How does a small protein hold on to a surface that mixes oily side chains, a negative charge and exposed backbone? Burying the oily groups releases water, but any polar group buried with them needs a new partner. That is the problem posed by this site on a DNA methyltransferase from Alphaproteobacteria, whose sequence here may represent a single domain.

Target sequence: MFGFDIIHADPPWGFDNWSEKGEDRNPNQHYDTMPWDQIAALPVGELASGNCALFLWAIDPLLDRAFDVMRAWGFRYVTVAFTWAKLNPSGEGYAMGTGYYTRANPEICLLGVTGKMPRMDAGVRQLVVEPRREHSRKPDRIADDIVRLFGDRPRIELFARTARPGWAAWGNQVDKFEGASS

Starting minibinder, 67 residues: DEEAERIFRRKVEPSVRKFESAGYEVDIRVLRARELPDGSVDAVFDLTVRENGETVFSQRRRLRVRR

All structures and binding outcomes here come from computation, not experiment. The binder meets the target with a helix and a sheet. Each candidate makes its substitutions in the running best, initially the starting design, and is compared with it.

What does Lys18Trp do in the binder's helix? It is predicted to impair binding severely. Lys18 forms a salt bridge with target Glu46, which neutral tryptophan cannot replace. The candidate has no reliable modelled pose, so blaming the lost charge pair is an inference.

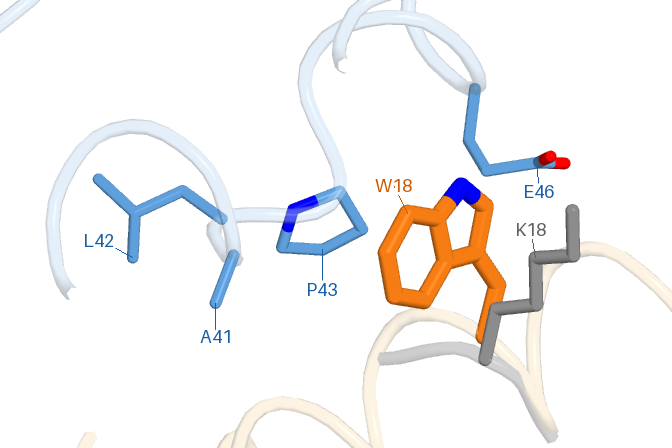
Lys18Trp is overlaid on the earlier pose near target Pro43 and Glu46, with the old side chain gray, the new one orange and target residues blue. Only one of the repeated predictions is pictured each time, with dashes for its possible hydrogen bonds; the text counts only contacts that most of the models share.

How does Val16Ile+Tyr24Leu+Phe45Glu fare? It scores far below the running best. Val16 rests against target Met1, Phe45 grazes it, and the loop residue Tyr24 covers target Leu42, Pro43 and Trp170. Losing that ring or placing a charge near oily groups could hurt, but no dependable pose emerges and the effects cannot be separated.

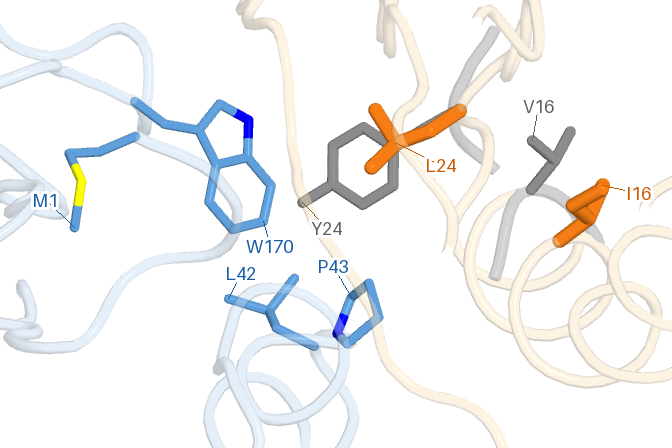
Tyr24Leu and Val16Ile are shown with target Met1, Leu42, Pro43 and Trp170.

What follows from Val49Leu in the second strand? It is predicted to impair binding. Val49 lies against target Trp170, whereas leucine makes no lasting target contact, although binder Phe45 now reaches target Phe2. Valine branches close to the backbone, which suits strands and may aim it better at the tryptophan.

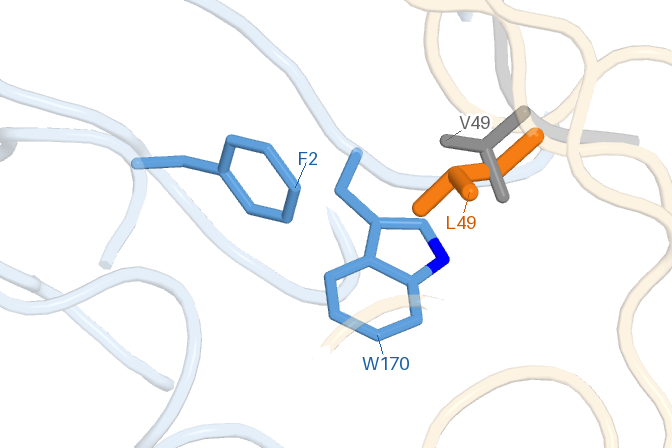
Val49Leu appears with target Phe2 and Trp170.

Where does Lys18Arg+Phe19Ser+Asp46Gly rank? It scores far below the running best, with no trustworthy pose. Binder Phe19 nestles among target Met1, Phe2, Pro43, Glu46, Leu47 and Trp170, a space serine cannot fill. That is the likeliest cause, though unproven, since arginine keeps the charge at 18 and binder Asp46 has no steady partner on the target.

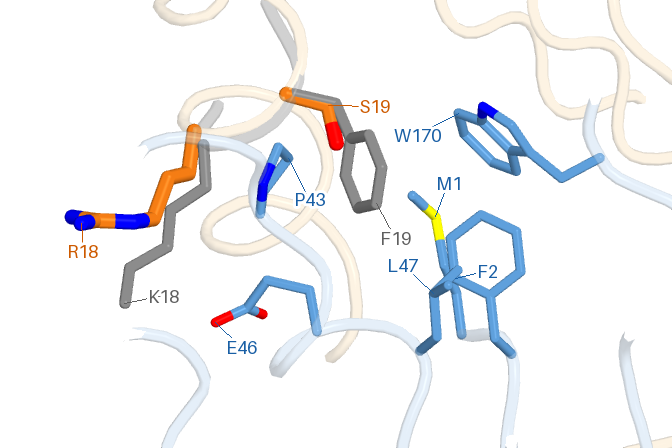
Phe19Ser and Lys18Arg are overlaid on the earlier pose near target Phe2, Pro43, Glu46 and Trp170.

What about Phe19Trp+Val26Ser+Leu47Phe? Predicted binding is greatly impaired, and the pose is uncertain. Phe19 and binder Leu47 both lean on target Met1 and Phe2, so enlarging them together may crowd the interface. Replacing Val26, which only brushes Met1, could also loosen the binder's core.

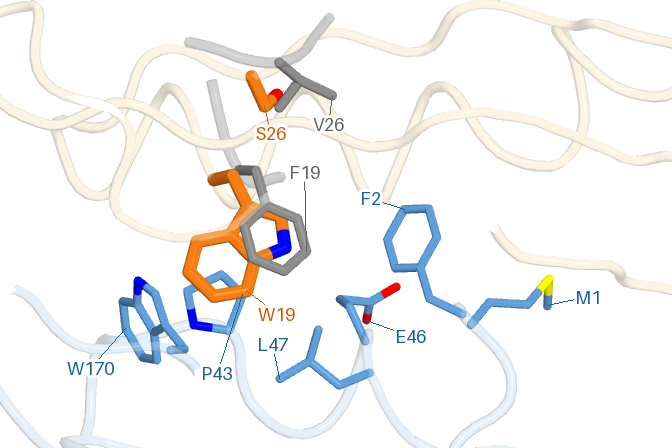
Phe19Trp and Val26Ser are drawn with target Met1, Phe2, Pro43 and Trp170.

How does Thr55Trp affect the third strand? The candidate scores below the running best. Thr55 skims target Gly171 and residues 173 to 175, and tryptophan finds no steady contact. Binder Ile28 and Phe45 gain target Phe2, and Arg61 bonds to the backbone of target Gly3, but binder Val56 loses its backbone hydrogen bond to target Gly171. The bulky ring may displace the strand's edge.

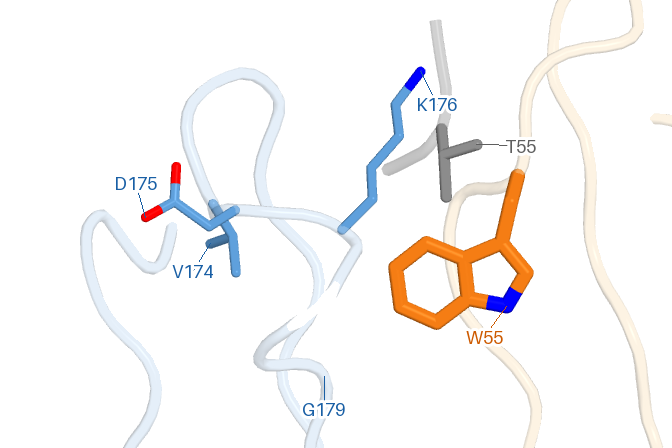
Thr55Trp is shown near target Val174, Asp175 and Lys176.

What comes of Val12Phe in the helix? Predicted binding is essentially unchanged. Either side chain touches target Met1, while binder Arg61 trades packing on target Phe4 for a hydrogen bond to the Met1 backbone. The position seems to have room for bulk without rewarding it.

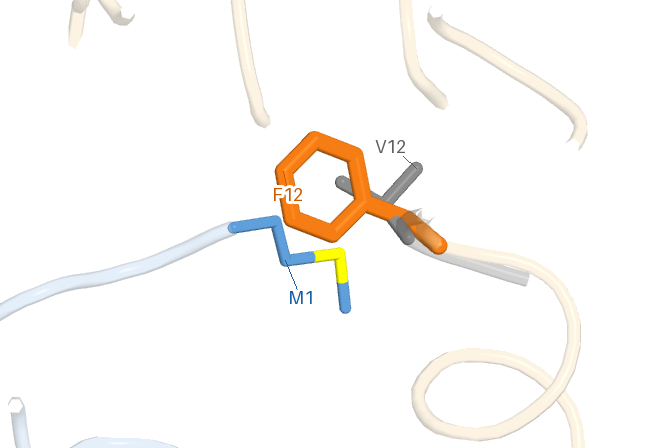
Val12Phe appears beside target Met1.

How does Thr55Ala compare? It scores level with the running best. Like threonine, alanine only skims the target around Gly171, Val174 and Asp175. The hydroxyl appears dispensable, which fits tryptophan's problem here being its size.

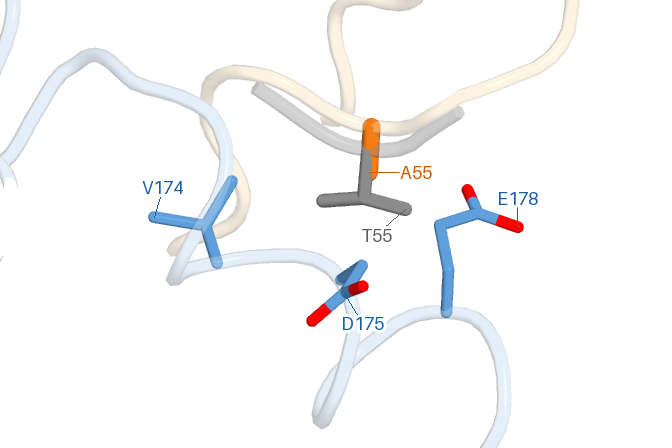
Thr55Ala is drawn with target Val174, Asp175 and Glu178.

What is the effect of Ser15Asp in the helix? It is predicted to impair binding sharply. Ser15 touches target Met1 and hydrogen-bonds to target Glu46. Aspartate gives no reliable pose, plausibly because it replaces a hydrogen-bond donor with a charge that repels the glutamate.

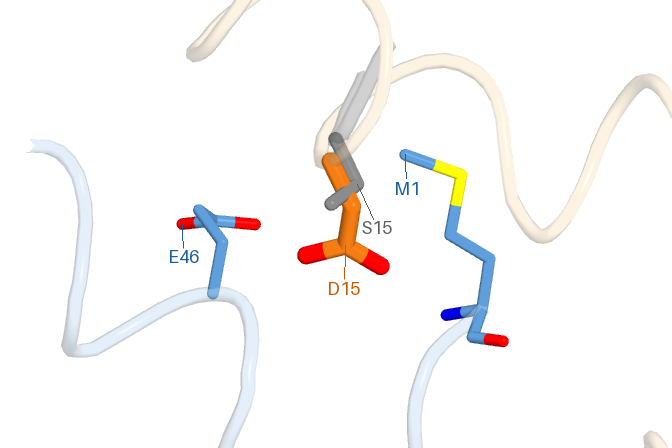
Ser15Asp is overlaid on the earlier pose beside target Met1 and Glu46.

How does the sheet take Val49Lys+Val56Leu+Leu63Tyr? The candidate scores far below the running best and cannot be placed with confidence. Both valines rest on target Trp170, and Leu63 on target Met1 and Phe2. A buried lysine would be costly and the other replacements may crowd their neighbors, but none is tested alone.

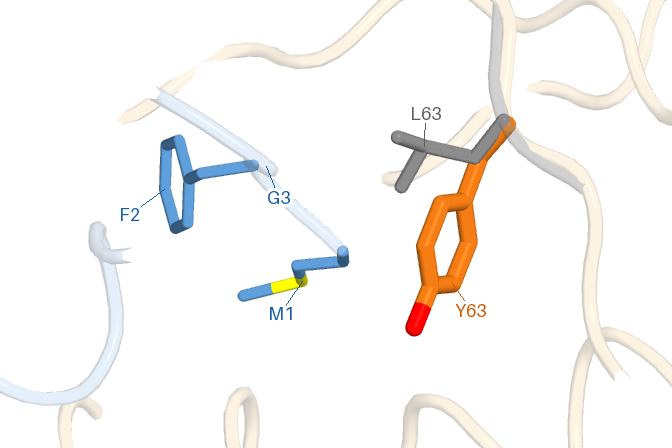
Leu63Tyr is overlaid on the earlier pose near target Met1, Phe2 and Gly3.

What happens with Lys18Glu? A large loss of binding is predicted, without a dependable pose. The salt bridge to target Glu46 would give way to like charges facing each other. Together with Lys18Trp, this suggests that the positive charge matters.

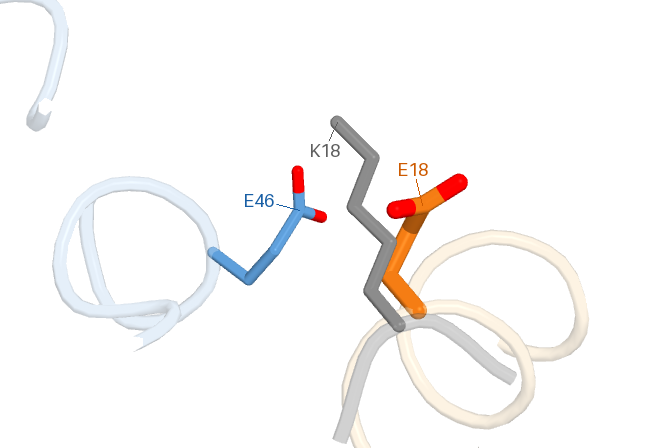
Lys18Glu is shown with target Glu46.

Where does Phe19Tyr+Asp46Arg+Arg60Ser land? It scores far below the running best. Tyr19 keeps most of phenylalanine's partners, loses target Met1 and hydrogen-bonds to the backbone of target Pro43. Binder positions 46 and 60 make no steady target contact before or after. Burying a hydroxyl may be costly, but the contacts do not explain so large a drop.

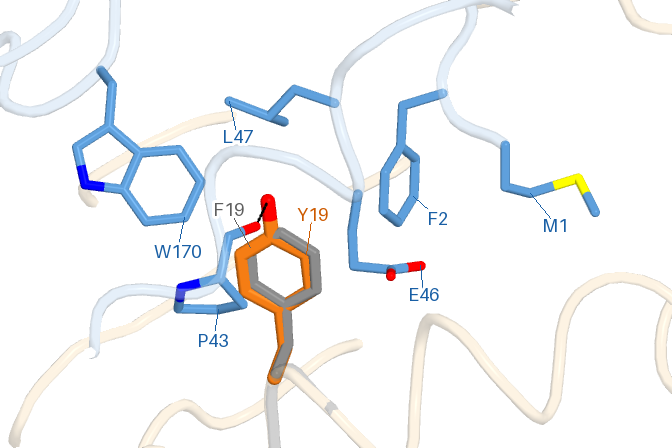
Phe19Tyr is drawn among target Met1, Phe2, Pro43, Glu46, Leu47 and Trp170.

What does Leu47Arg+Val56Trp+Gln59His bring? It is predicted to impair binding heavily, leaving the pose unresolved. Arginine puts a charge where binder Leu47 meets target Met1 and Phe2, and tryptophan adds bulk where Val56 pairs with target Gly171. Either could be responsible, and a role for position 59, lightly touching target Phe4 and Ala168, cannot be excluded.

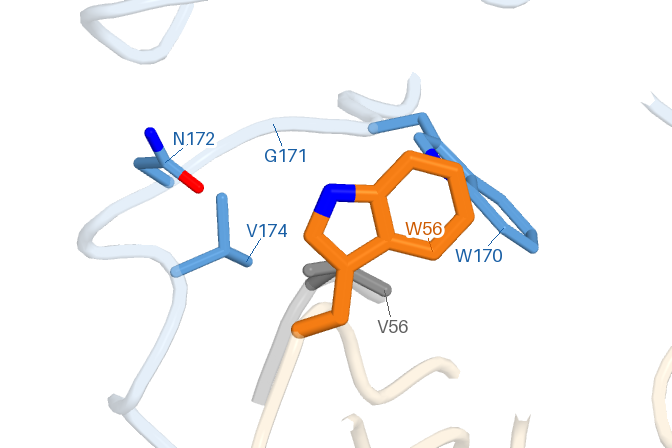
Val56Trp is overlaid on the earlier pose near target Trp170, Gly171 and Asn172.

What does Phe57Leu do in the third strand? It is predicted to improve binding and becomes the running best. Leucine keeps phenylalanine's contacts with target Ile156 and Trp170 but gives up Phe2 and Phe4. Binder Val12, Ile28 and Phe45 now close on target Phe2, so the smaller side chain may let that ring settle against the binder's core.

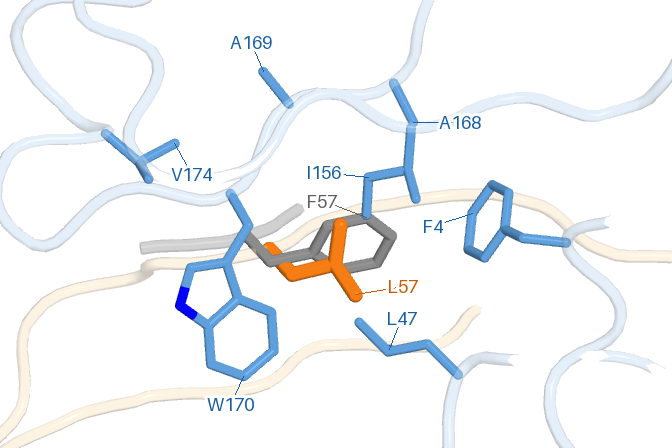
Phe57Leu is shown with target Phe4, Ile156, Ala168 and Trp170.

With Leu57 in place, how does Val12Leu+Tyr24Phe+Leu57Val perform? It scores about the same and is not kept. Positions 12 and 24 retain their partners, while Val57 holds target Trp170 but loses Ile156. Binder Ser15 swaps packing on target Met1 for a bond to its backbone, and Glu54 bonds to the backbone of target Gln173. Binder Ile28 and Val49 lose target Phe2 and Trp170, respectively, so gains and losses may cancel.

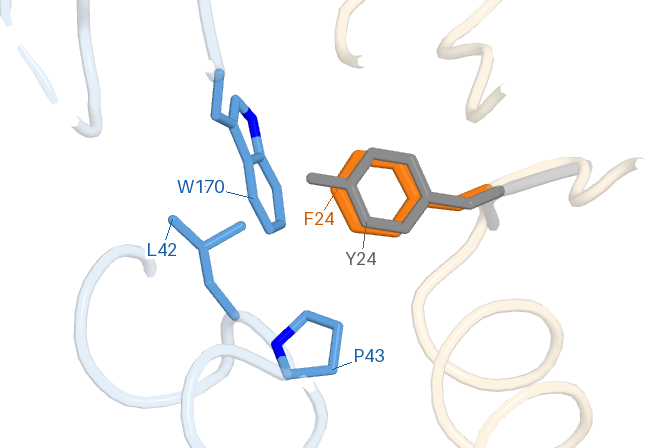
Tyr24Phe appears with target Leu42, Pro43 and Trp170.

How does Tyr24Phe+Val49Ile+Gln59Glu compare with the Leu57 design? It scores above it in predicted binding and becomes the running best. The partners stay the same: Phe24 meets target Leu42, Pro43 and Trp170, Ile49 meets Trp170, and Glu59 meets Ala168. Isoleucine adds oily surface while keeping the early branching that leucine lacks. That may help, but the contacts do not explain the gain, and no single substitution can claim it.

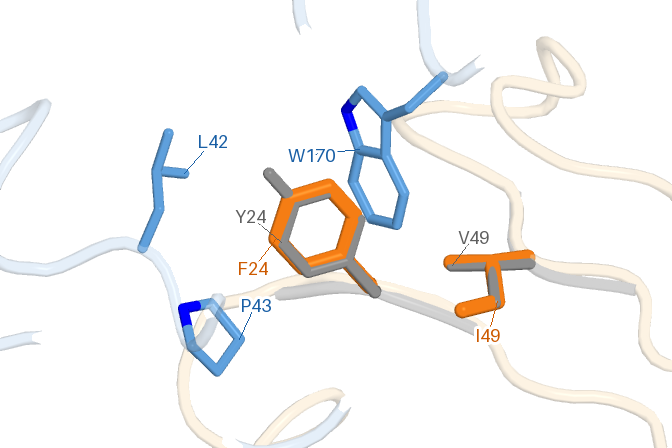
Tyr24Phe and Val49Ile are drawn with target Leu42, Pro43 and Trp170.

The best design overall carries Tyr24Phe+Val49Ile+Phe57Leu+Gln59Glu. It scores far above the starting design, with a confidently modelled interface.

Final sequence: DEEAERIFRRKVEPSVRKFESAGFEVDIRVLRARELPDGSVDAVFDLTIRENGETVLSERRRLRVRR

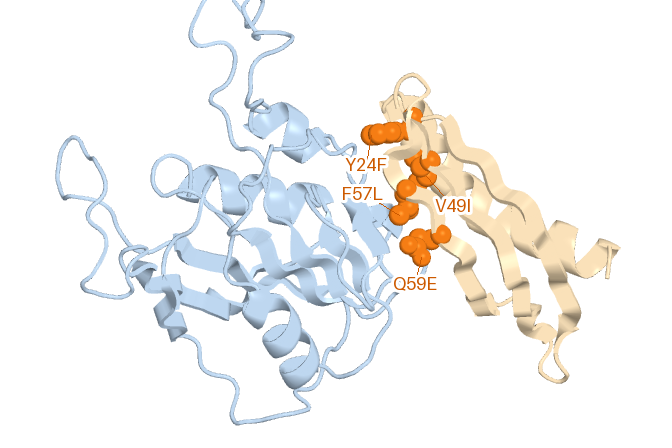
The final complex shows the target in pale blue, the binder in pale orange and the side chains that differ from the start as orange spheres.

For this target, the predictions favor closely fitted hydrophobic side chains around its Phe2 and Trp170. Binder Phe19 touches both, and every candidate replacing it scores far lower, though always with other substitutions present. Binder Val12, Ile28, Phe45, Leu47 and Leu63 help surround Phe2. Against Trp170, the favored pattern is an aromatic ring at 24, valine or isoleucine at 49, valine at 56 and leucine in preference to phenylalanine at 57.

The predictions also favor keeping the polar anchors: binder Ser15 and Lys18 facing target Glu46, and the Val56 backbone paired with target Gly171. Binder Arg61 bonds to the backbone of target Phe2 and Gly3, though it is never varied. Position 12 tolerates larger hydrophobic residues, and position 55 tolerates alanine. The choices to avoid are acids at 15 or 18, tryptophan at 18 or 55, leucine at 49 and, less certainly, charges within the oily patch.